# A nanobody against a bacterial peptidyl-prolyl isomerase

A tryptophan, set in a short helix and accompanied by tyrosines and phenylalanines, was the landmark of this site. The target was a bacterial peptidyl-prolyl cis-trans isomerase, possibly one domain of a longer protein, and the binder was a nanobody. All structures here were computed, and every verdict on binding came from a predicted rating of the interface, not from measurement.

Target sequence: MPREVADDDYIQLSDGLKYYDFEIGTGDPVKNGDLVTVHYHGWLTDNTLFDSSHLRNSPFSFQIGNGRVIEGWELGILGMRSGGQRQLAIPPDLAYGNRGQGRIPPNATPIFEVTLLSID

Starting nanobody: QVQLVESGGGVVQAGGSLRLSCAASGSTSNIHFMAWYRQAPGNVRRLVAAIFRGSGYTNYEDSVRGRFTISRDNAENTVSLQMNSLKPEDTAIYYCNVKERKGSPPDIPESWGQGTQVTVSS

Predicted complex (target, then binder):
Amino acid sequence: MPREVADDDYIQLSDGLKYYDFEIGTGDPVKNGDLVTVHYHGWLTDNTLFDSSHLRNSPFSFQIGNGRVIEGWELGILGMRSGGQRQLAIPPDLAYGNRGQGRIPPNATPIFEVTLLSID
Amino acid sequence: QVQLVESGGGVVQAGGSLRLSCAASGSTSNIHFMAWYRQAPGNVRRLVAAIFRGSGYTNYEDSVRGRFTISRDNAENTVSLQMNSLKPEDTAIYYCNVKERKGSPPDIPESWGQGTQVTVSS
Repeated sequence: MPREVADDDYIQLSDGLKYYDFEIGTGDPVKNGDLVTVHYHGWLTDNTLFDSSHLRNSPFSFQIGNGRVIEGWELGILGMRSGGQRQLAIPPDLAYGNRGQGRIPPNATPIFEVTLLSID
Repeated sequence: QVQLVESGGGVVQAGGSLRLSCAASGSTSNIHFMAWYRQAPGNVRRLVAAIFRGSGYTNYEDSVRGRFTISRDNAENTVSLQMNSLKPEDTAIYYCNVKERKGSPPDIPESWGQGTQVTVSS
């Protein structure tokens, strides 16, 4: 289940995206075009785990800005530093929309915890 | 399936302008990312500009920032690239790309256009 974050502790970004840093990390911040490697968990607001790179024992790598991930990740991972740990609360318009997808119901606000392992 | 039709390429003098257009048709309801990539001879295809459907967030390659503007027409599933102050190094085949939201990060379907040549002469 996701770590508890008080609503007042979230940093609010545009379009309803919210984040909180458990660990800031070190080095240069993630910028557009960077190839990043993360571990993550994804939960629904009822604490149902719907995805985890940890359960697959396989970190996930992608390039920022290429549309390979949901918009909330594209926007929410910018500015993280290596070793950082961030919780993202992602509104449906930046996640899986009003249709949902698989185990993710319509209009869900997924909660992700993302650990940035490296920037390459 | 999404089909993409590109237009607007051609030959232009350095300092000139071109506007590329890409119309998406077919099963377009899940498109979340629309973009232009380019490929110069001997190089890999690289992102030039992108626009996200939900937030409207735009993303540009550093070398085109301030000169190129990506925009979309909500009603027609059309993405355009206004290219101003063109330089010879902008010469490339430009490809339209869309990505659909589907599942978690590793499985995002994408479609490509056939490409349109842009040639900037000095």

Residues are numbered sequentially along each chain, not by an antibody scheme. At the start, the binder's CDR3 lay against that tryptophan, W73, and target F60 and V69. CDR1 met the target loop around G67, and CDR2 reached target E71. Each step modified the best design so far, called the working design.

## 1. R53->Y

The binder's R53, in CDR2, only grazed target E71. With tyrosine there, the design came out level in the prediction, and the replacement was not kept. Y53 was equally peripheral, so the lost positive charge had probably contributed little.

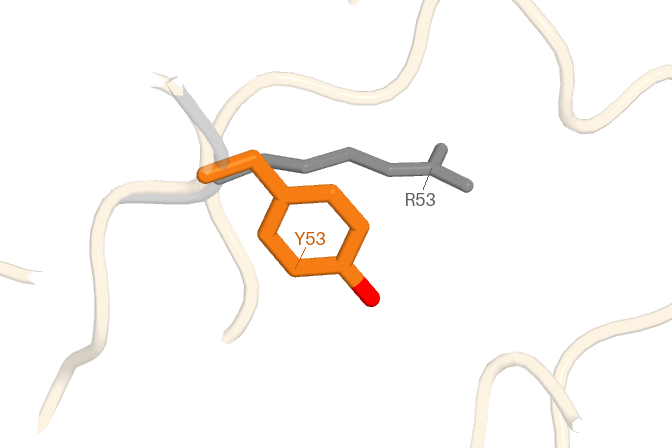
R53->Y, with the old side chain gray and the new one orange; target residues, blue in these close-ups, are too distant to appear. Only one of the repeated predictions is pictured each time, with dashes for its possible hydrogen bonds; some don't hold up in repeat predictions, and the text doesn't count them.

## 2. P106->V

In CDR3, P106 rested against target F60. The valine variant came out ahead in the prediction and became the working design. V106 reached target Y40 and W73 as well as F60. Binder P105 gained packing on target D51 and a backbone hydrogen bond with I70, while binder N30 bonded to target Q101. Removing the proline ring may have let the loop settle further into the aromatic pocket.

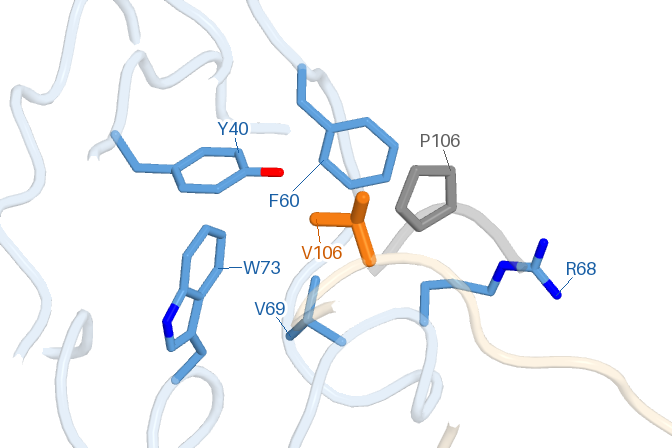
P106->V beside target Y40, F60 and W73.

## 3. T58->I, K99->G, V106->H, I108->V

Binder T58, in CDR2, had no lasting contact. In CDR3, K99 bonded to the backbone of target N66 and lay against G67 and R68, V106 sat among the aromatics, and I108 covered R68, V69 and I70.

Together the replacements came out far behind in the prediction and were discarded. I58 and G99 made no lasting contact, and V108 no longer reached I70. H106 bonded to Y40 but left W73, and binder N30 and S104 lost hydrogen bonds. A weakened hold on the target loop was a plausible cause, though no single replacement could be blamed.

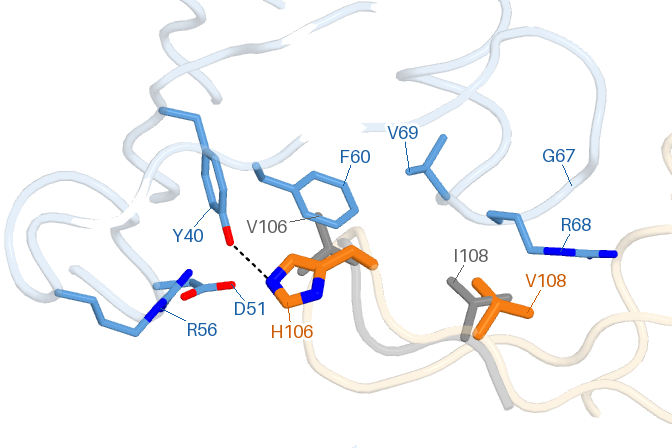
V106->H and I108->V near target Y40, F60, R68 and V69.

## 4. S55->E

S55, in CDR2, hydrogen-bonded to target E71 through both backbone and side chain. Glutamate put the design far behind in the prediction. E55 found no stable partner, and binder H32 lost its hold on target G67. A longer, negative side chain was probably repelled by the carboxylate that serine had bonded.

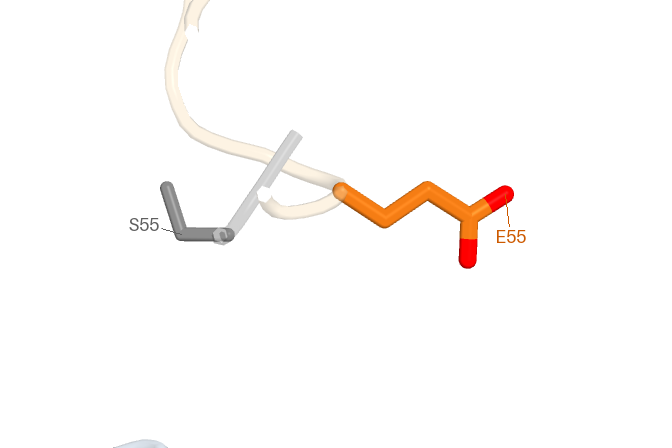
S55->E, with the old binder laid onto the new pose and no target residue near enough to draw.

## 5. K102->G

The CDR3 residue K102 merely brushed target Y96 and Q101. Glycine came out ahead in the prediction and was carried forward. G102 touched just as little, but the backbone of binder R101 gained a bond to target Q101, while binder S104 lost its bond to D51. The benefit may have come indirectly, through the shape of the loop.

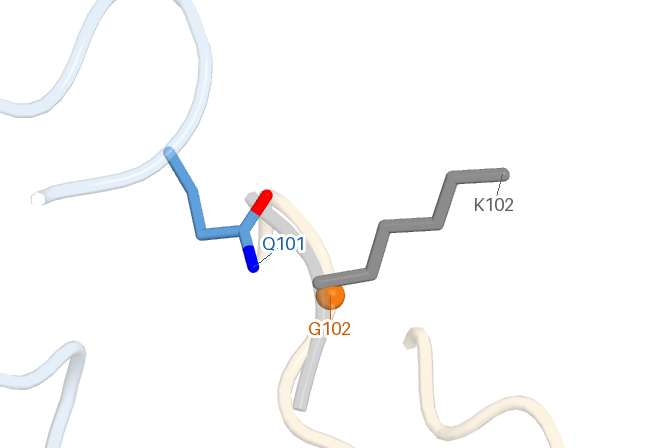
K102->G next to target Q101.

## 6. G54->V

G54, in CDR2, offered a backbone hydrogen bond to target E71. Valine left the prediction about even, so the working design stood. V54 kept that bond and added packing on target D15, E71, D93 and L94, while binder S104 lost a backbone bond to Y96. There was evidently room for valine, but the extra contact brought no net gain.

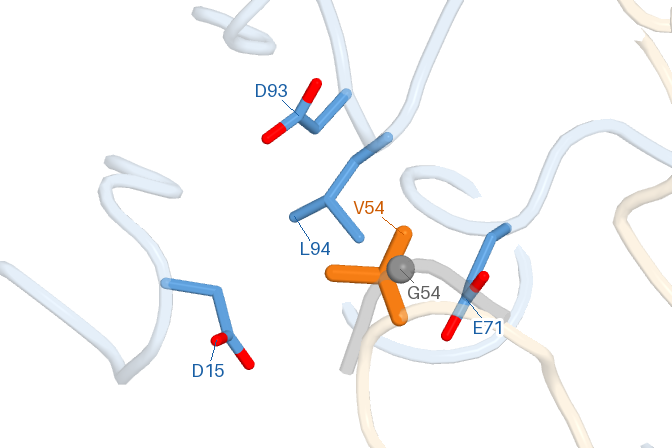
G54->V among target D15, E71, D93 and L94.

## 7. F52->Y, S55->E

In CDR2, F52 lay across target G67, E71 and E74, and S55 bonded to E71. This pair finished far behind in the prediction. Y52 bonded to E74 but left G67, as did binder H32, and E55 again had no partner. Glutamate alone had caused a large setback in step 4, so the tyrosine's own effect remained unknown.

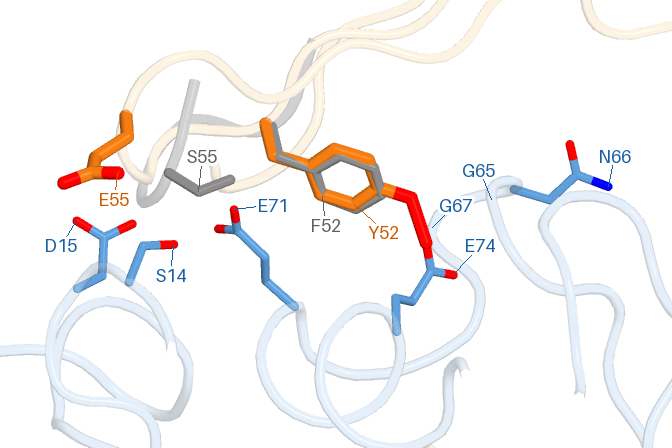
F52->Y and S55->E with target G67, E71 and E74.

## 8. N30->Y, P105->L

N30, in CDR1, bonded to target Q101. P105, in CDR3, nestled against target Y40, D51, I70, W73 and F112, and shared a backbone bond with I70.

The prediction placed the variant far behind. Y30 engaged target R99 instead. L105 touched Y40, F60 and V69 but lacked the I70 bond, and neither it nor V106 reached W73. Proline probably suited a pocket belonging to an enzyme that acts on prolines, although the two replacements were not separated.

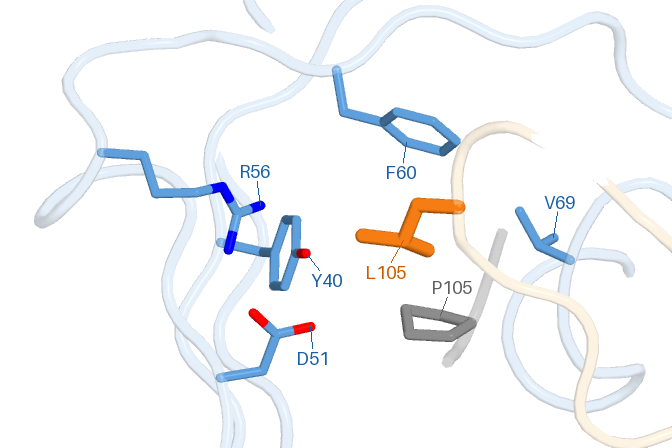
P105->L near target Y40, F60 and V69, with the old binder laid onto the new pose.

## 9. S55->R

Arginine took the place of the CDR2 serine that bonded to target E71. It came out behind in the prediction, though less severely than glutamate. R55 formed a salt bridge and a hydrogen bond with target D15 but gave up E71. Both long side chains had lost that partner, suggesting that a short hydrogen-bond donor mattered more than complementary charge.

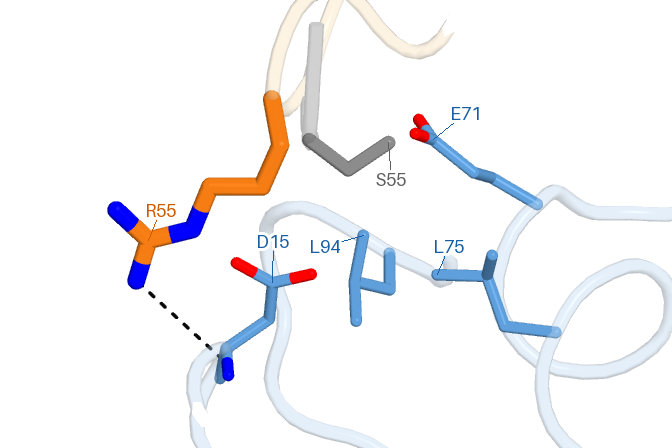
S55->R with target D15, E71, L75 and L94.

## 10. N59->S

The binder's N59, in CDR2, bonded to target N32 and the backbone of G65. With serine the design fell behind in the prediction. S59 barely reached either partner, and was probably too short to stand in for the amide.

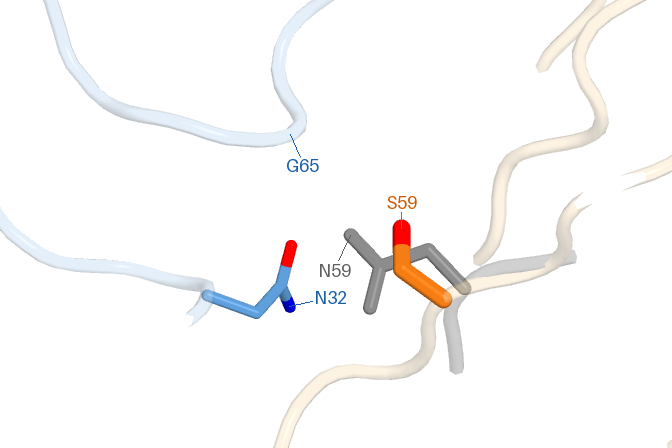
N59->S facing target N32 and G65.

## 11. K99->H

K99, in CDR3, bonded to the backbone of target N66 and lay on G67, close to the like charge of R68. Histidine came out behind in the prediction. H99 bonded to the G67 backbone instead, and binder H32 lost its packing there. Lysine's reach to N66 apparently outweighed any repulsion from R68.

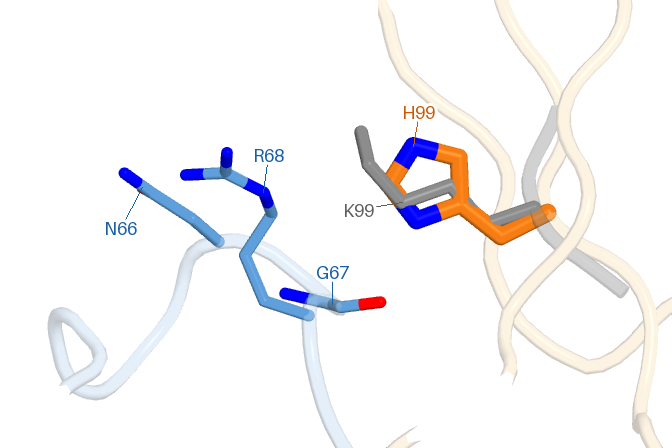
K99->H along target N66, G67 and R68.

## 12. S29->E, F52->N, G54->Y, R101->L

S29, in CDR1, skimmed target R99. In CDR2, F52 covered G67, E71 and E74, and G54 bonded to E71. R101, in CDR3, lay on target Y96 and bonded to Q101 and the D93 backbone.

This combination landed far behind in the prediction. The complex could not be placed reliably, so no new contacts could be read. Disturbing several anchors at once may have been too much.

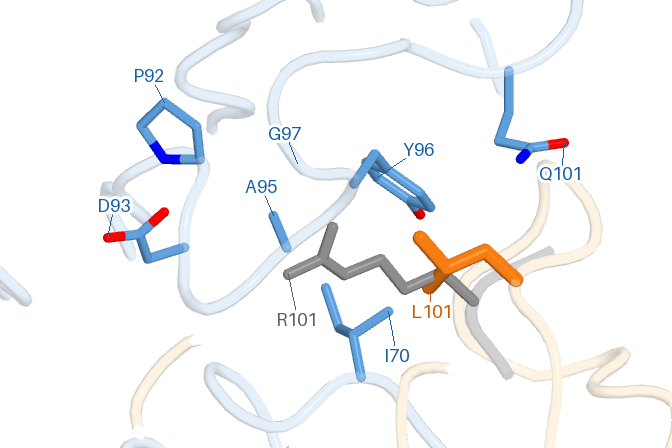
R101->L near target D93, Y96 and Q101.

## 13. F33->H

F33, in CDR1, lay against target N66 and G67. The prediction put histidine far behind. H33 touched the same residues, and the only loss was the backbone bond from binder S104 to target Y96, so contacts hardly explained the size of the drop. A larger, less polar ring may cover this loop better.

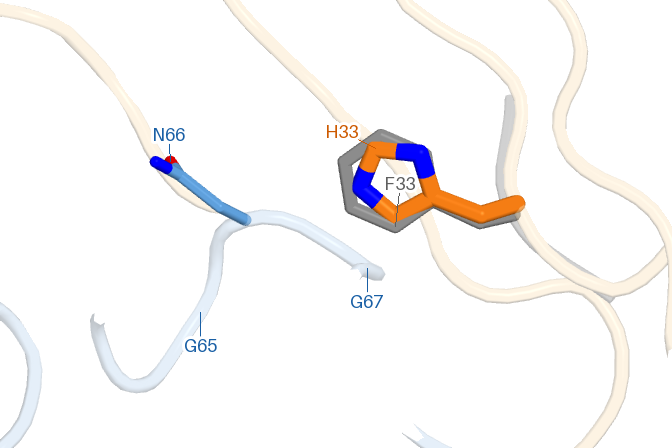
F33->H against target G65, N66 and G67.

## 14. G54->V, G103->A, S104->G, V106->H

In CDR2, G54 bonded to target E71. In CDR3, G103 made only glancing contacts, the S104 backbone bonded to target Y96, and V106 touched Y40, F60 and W73.

The set came out ahead in the prediction and became the working design. V54 packed as in step 6, and H106 bonded to Y40 while resting on Y40 and F60. A103 and G104 touched the target lightly. Binder S55 gained contact with target L75, and binder Y57 with N32, while binder R101 lost its bond to target Q101. Valine alone had been neutral and histidine had appeared in a losing set, so the credit belonged to the combination.

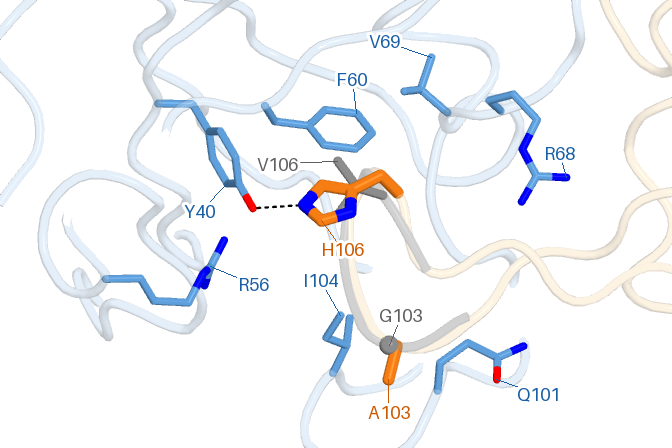
V106->H and G103->A with target Y40, F60, Q101 and I104.

## 15. G102->R

G102, in CDR3, scarcely touched target Y96 and Q101. Arginine came out far behind in the prediction. R102 made little contact itself, but binder P105 lost target D51 and F112, and H106 lost its bond to Y40. Despite added packing by binder Y57 and N59, the loop seemed less well seated.

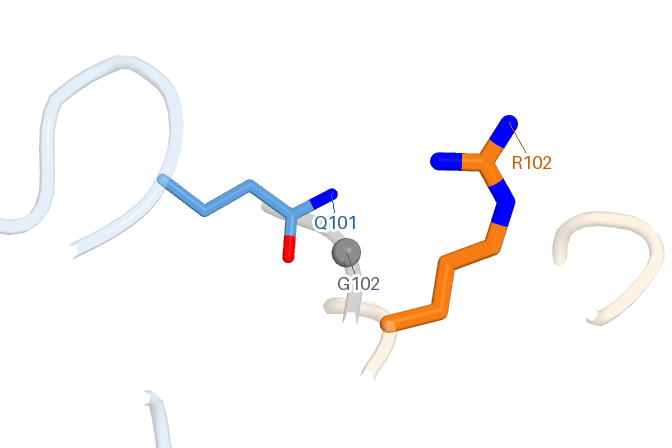
G102->R near target Q101.

## 16. V54->R, G102->Y

V54, in CDR2, packed on target D15, E71, D93 and L94 and bonded to E71, while G102 hardly touched the target. In the prediction, the pair ended far behind. R54 formed a salt bridge with D93 but abandoned E71. Y102 bonded to the target backbone from R68 to I70, and binder P105 lost D51. The new polar contacts apparently did not repay the displaced ones, though either replacement could have been responsible.

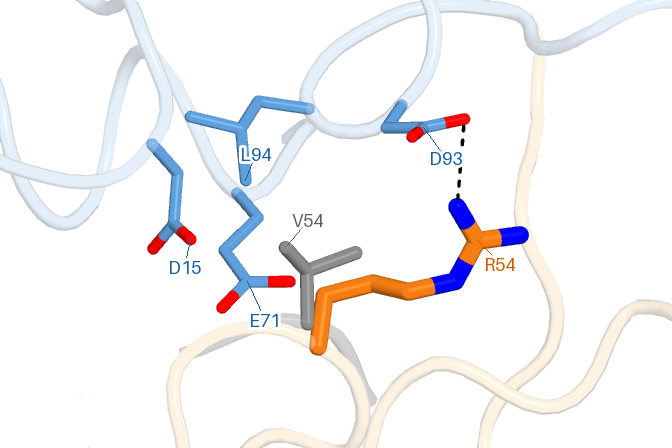
V54->R among target D15, E71, D93 and L94.

## 17. G102->R, P109->E

In CDR3, G102 lightly touched target Y96 and Q101, and P109 had no lasting contact. This variant came out ahead in the prediction and was kept. R102 stayed peripheral and E109 found no stable partner. Binder R101 gained packing on target A95, and I108 lost I70.

Since arginine alone had fallen far behind, P109->E made the difference in this background, although it was never tried alone. The contacts did not show why. A freer backbone or a better balance of charge may have kept the loop seated.

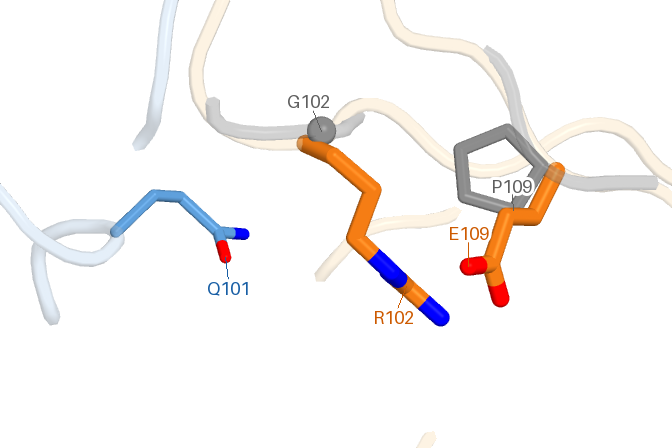
G102->R and P109->E, with target Q101.

## What the predictions favored

The design from step 17 was the best overall, far ahead of the start in the prediction and with a confidently modelled interface. Its net replacements were G54->V, K102->R, G103->A, S104->G, P106->H and P109->E.

Final nanobody: QVQLVESGGGVVQAGGSLRLSCAASGSTSNIHFMAWYRQAPGNVRRLVAAIFRVSGYTNYEDSVRGRFTISRDNAENTVSLQMNSLKPEDTAIYYCNVKERRAGPHDIEESWGQGTQVTVSS

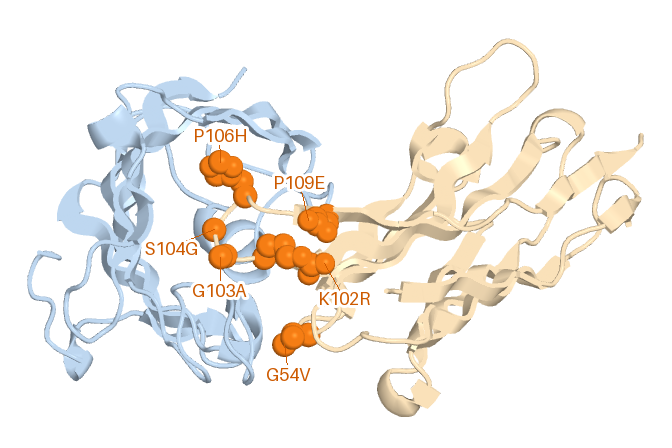
The final complex, with the target pale blue, the binder pale orange and side chains that differ from the start as orange spheres.

At the aromatic pocket, the predictions favored binder P105 against target Y40, W73 and F112, with its backbone bond to I70. Beside it, position 106 took valine or, in combination, a histidine bonded to Y40.

Along the target loop from G65 to V69, they favored phenylalanine at binder 33, the long lysine at 99 and the amide of N59. Binder H32, F52 and I108 also covered this stretch, and E110 paired with target R68, but none was tested alone. At target E71, they favored a small hydrogen-bonding serine at 55 and glycine or valine at 54.

The predictions disfavored long charged residues at binder 55, histidine at 33 or 99, and trading the E71 bonds for nearby salt bridges. They also argued for caution at 102 and 109, where residues with little or no target contact changed the outcome and had to be judged together.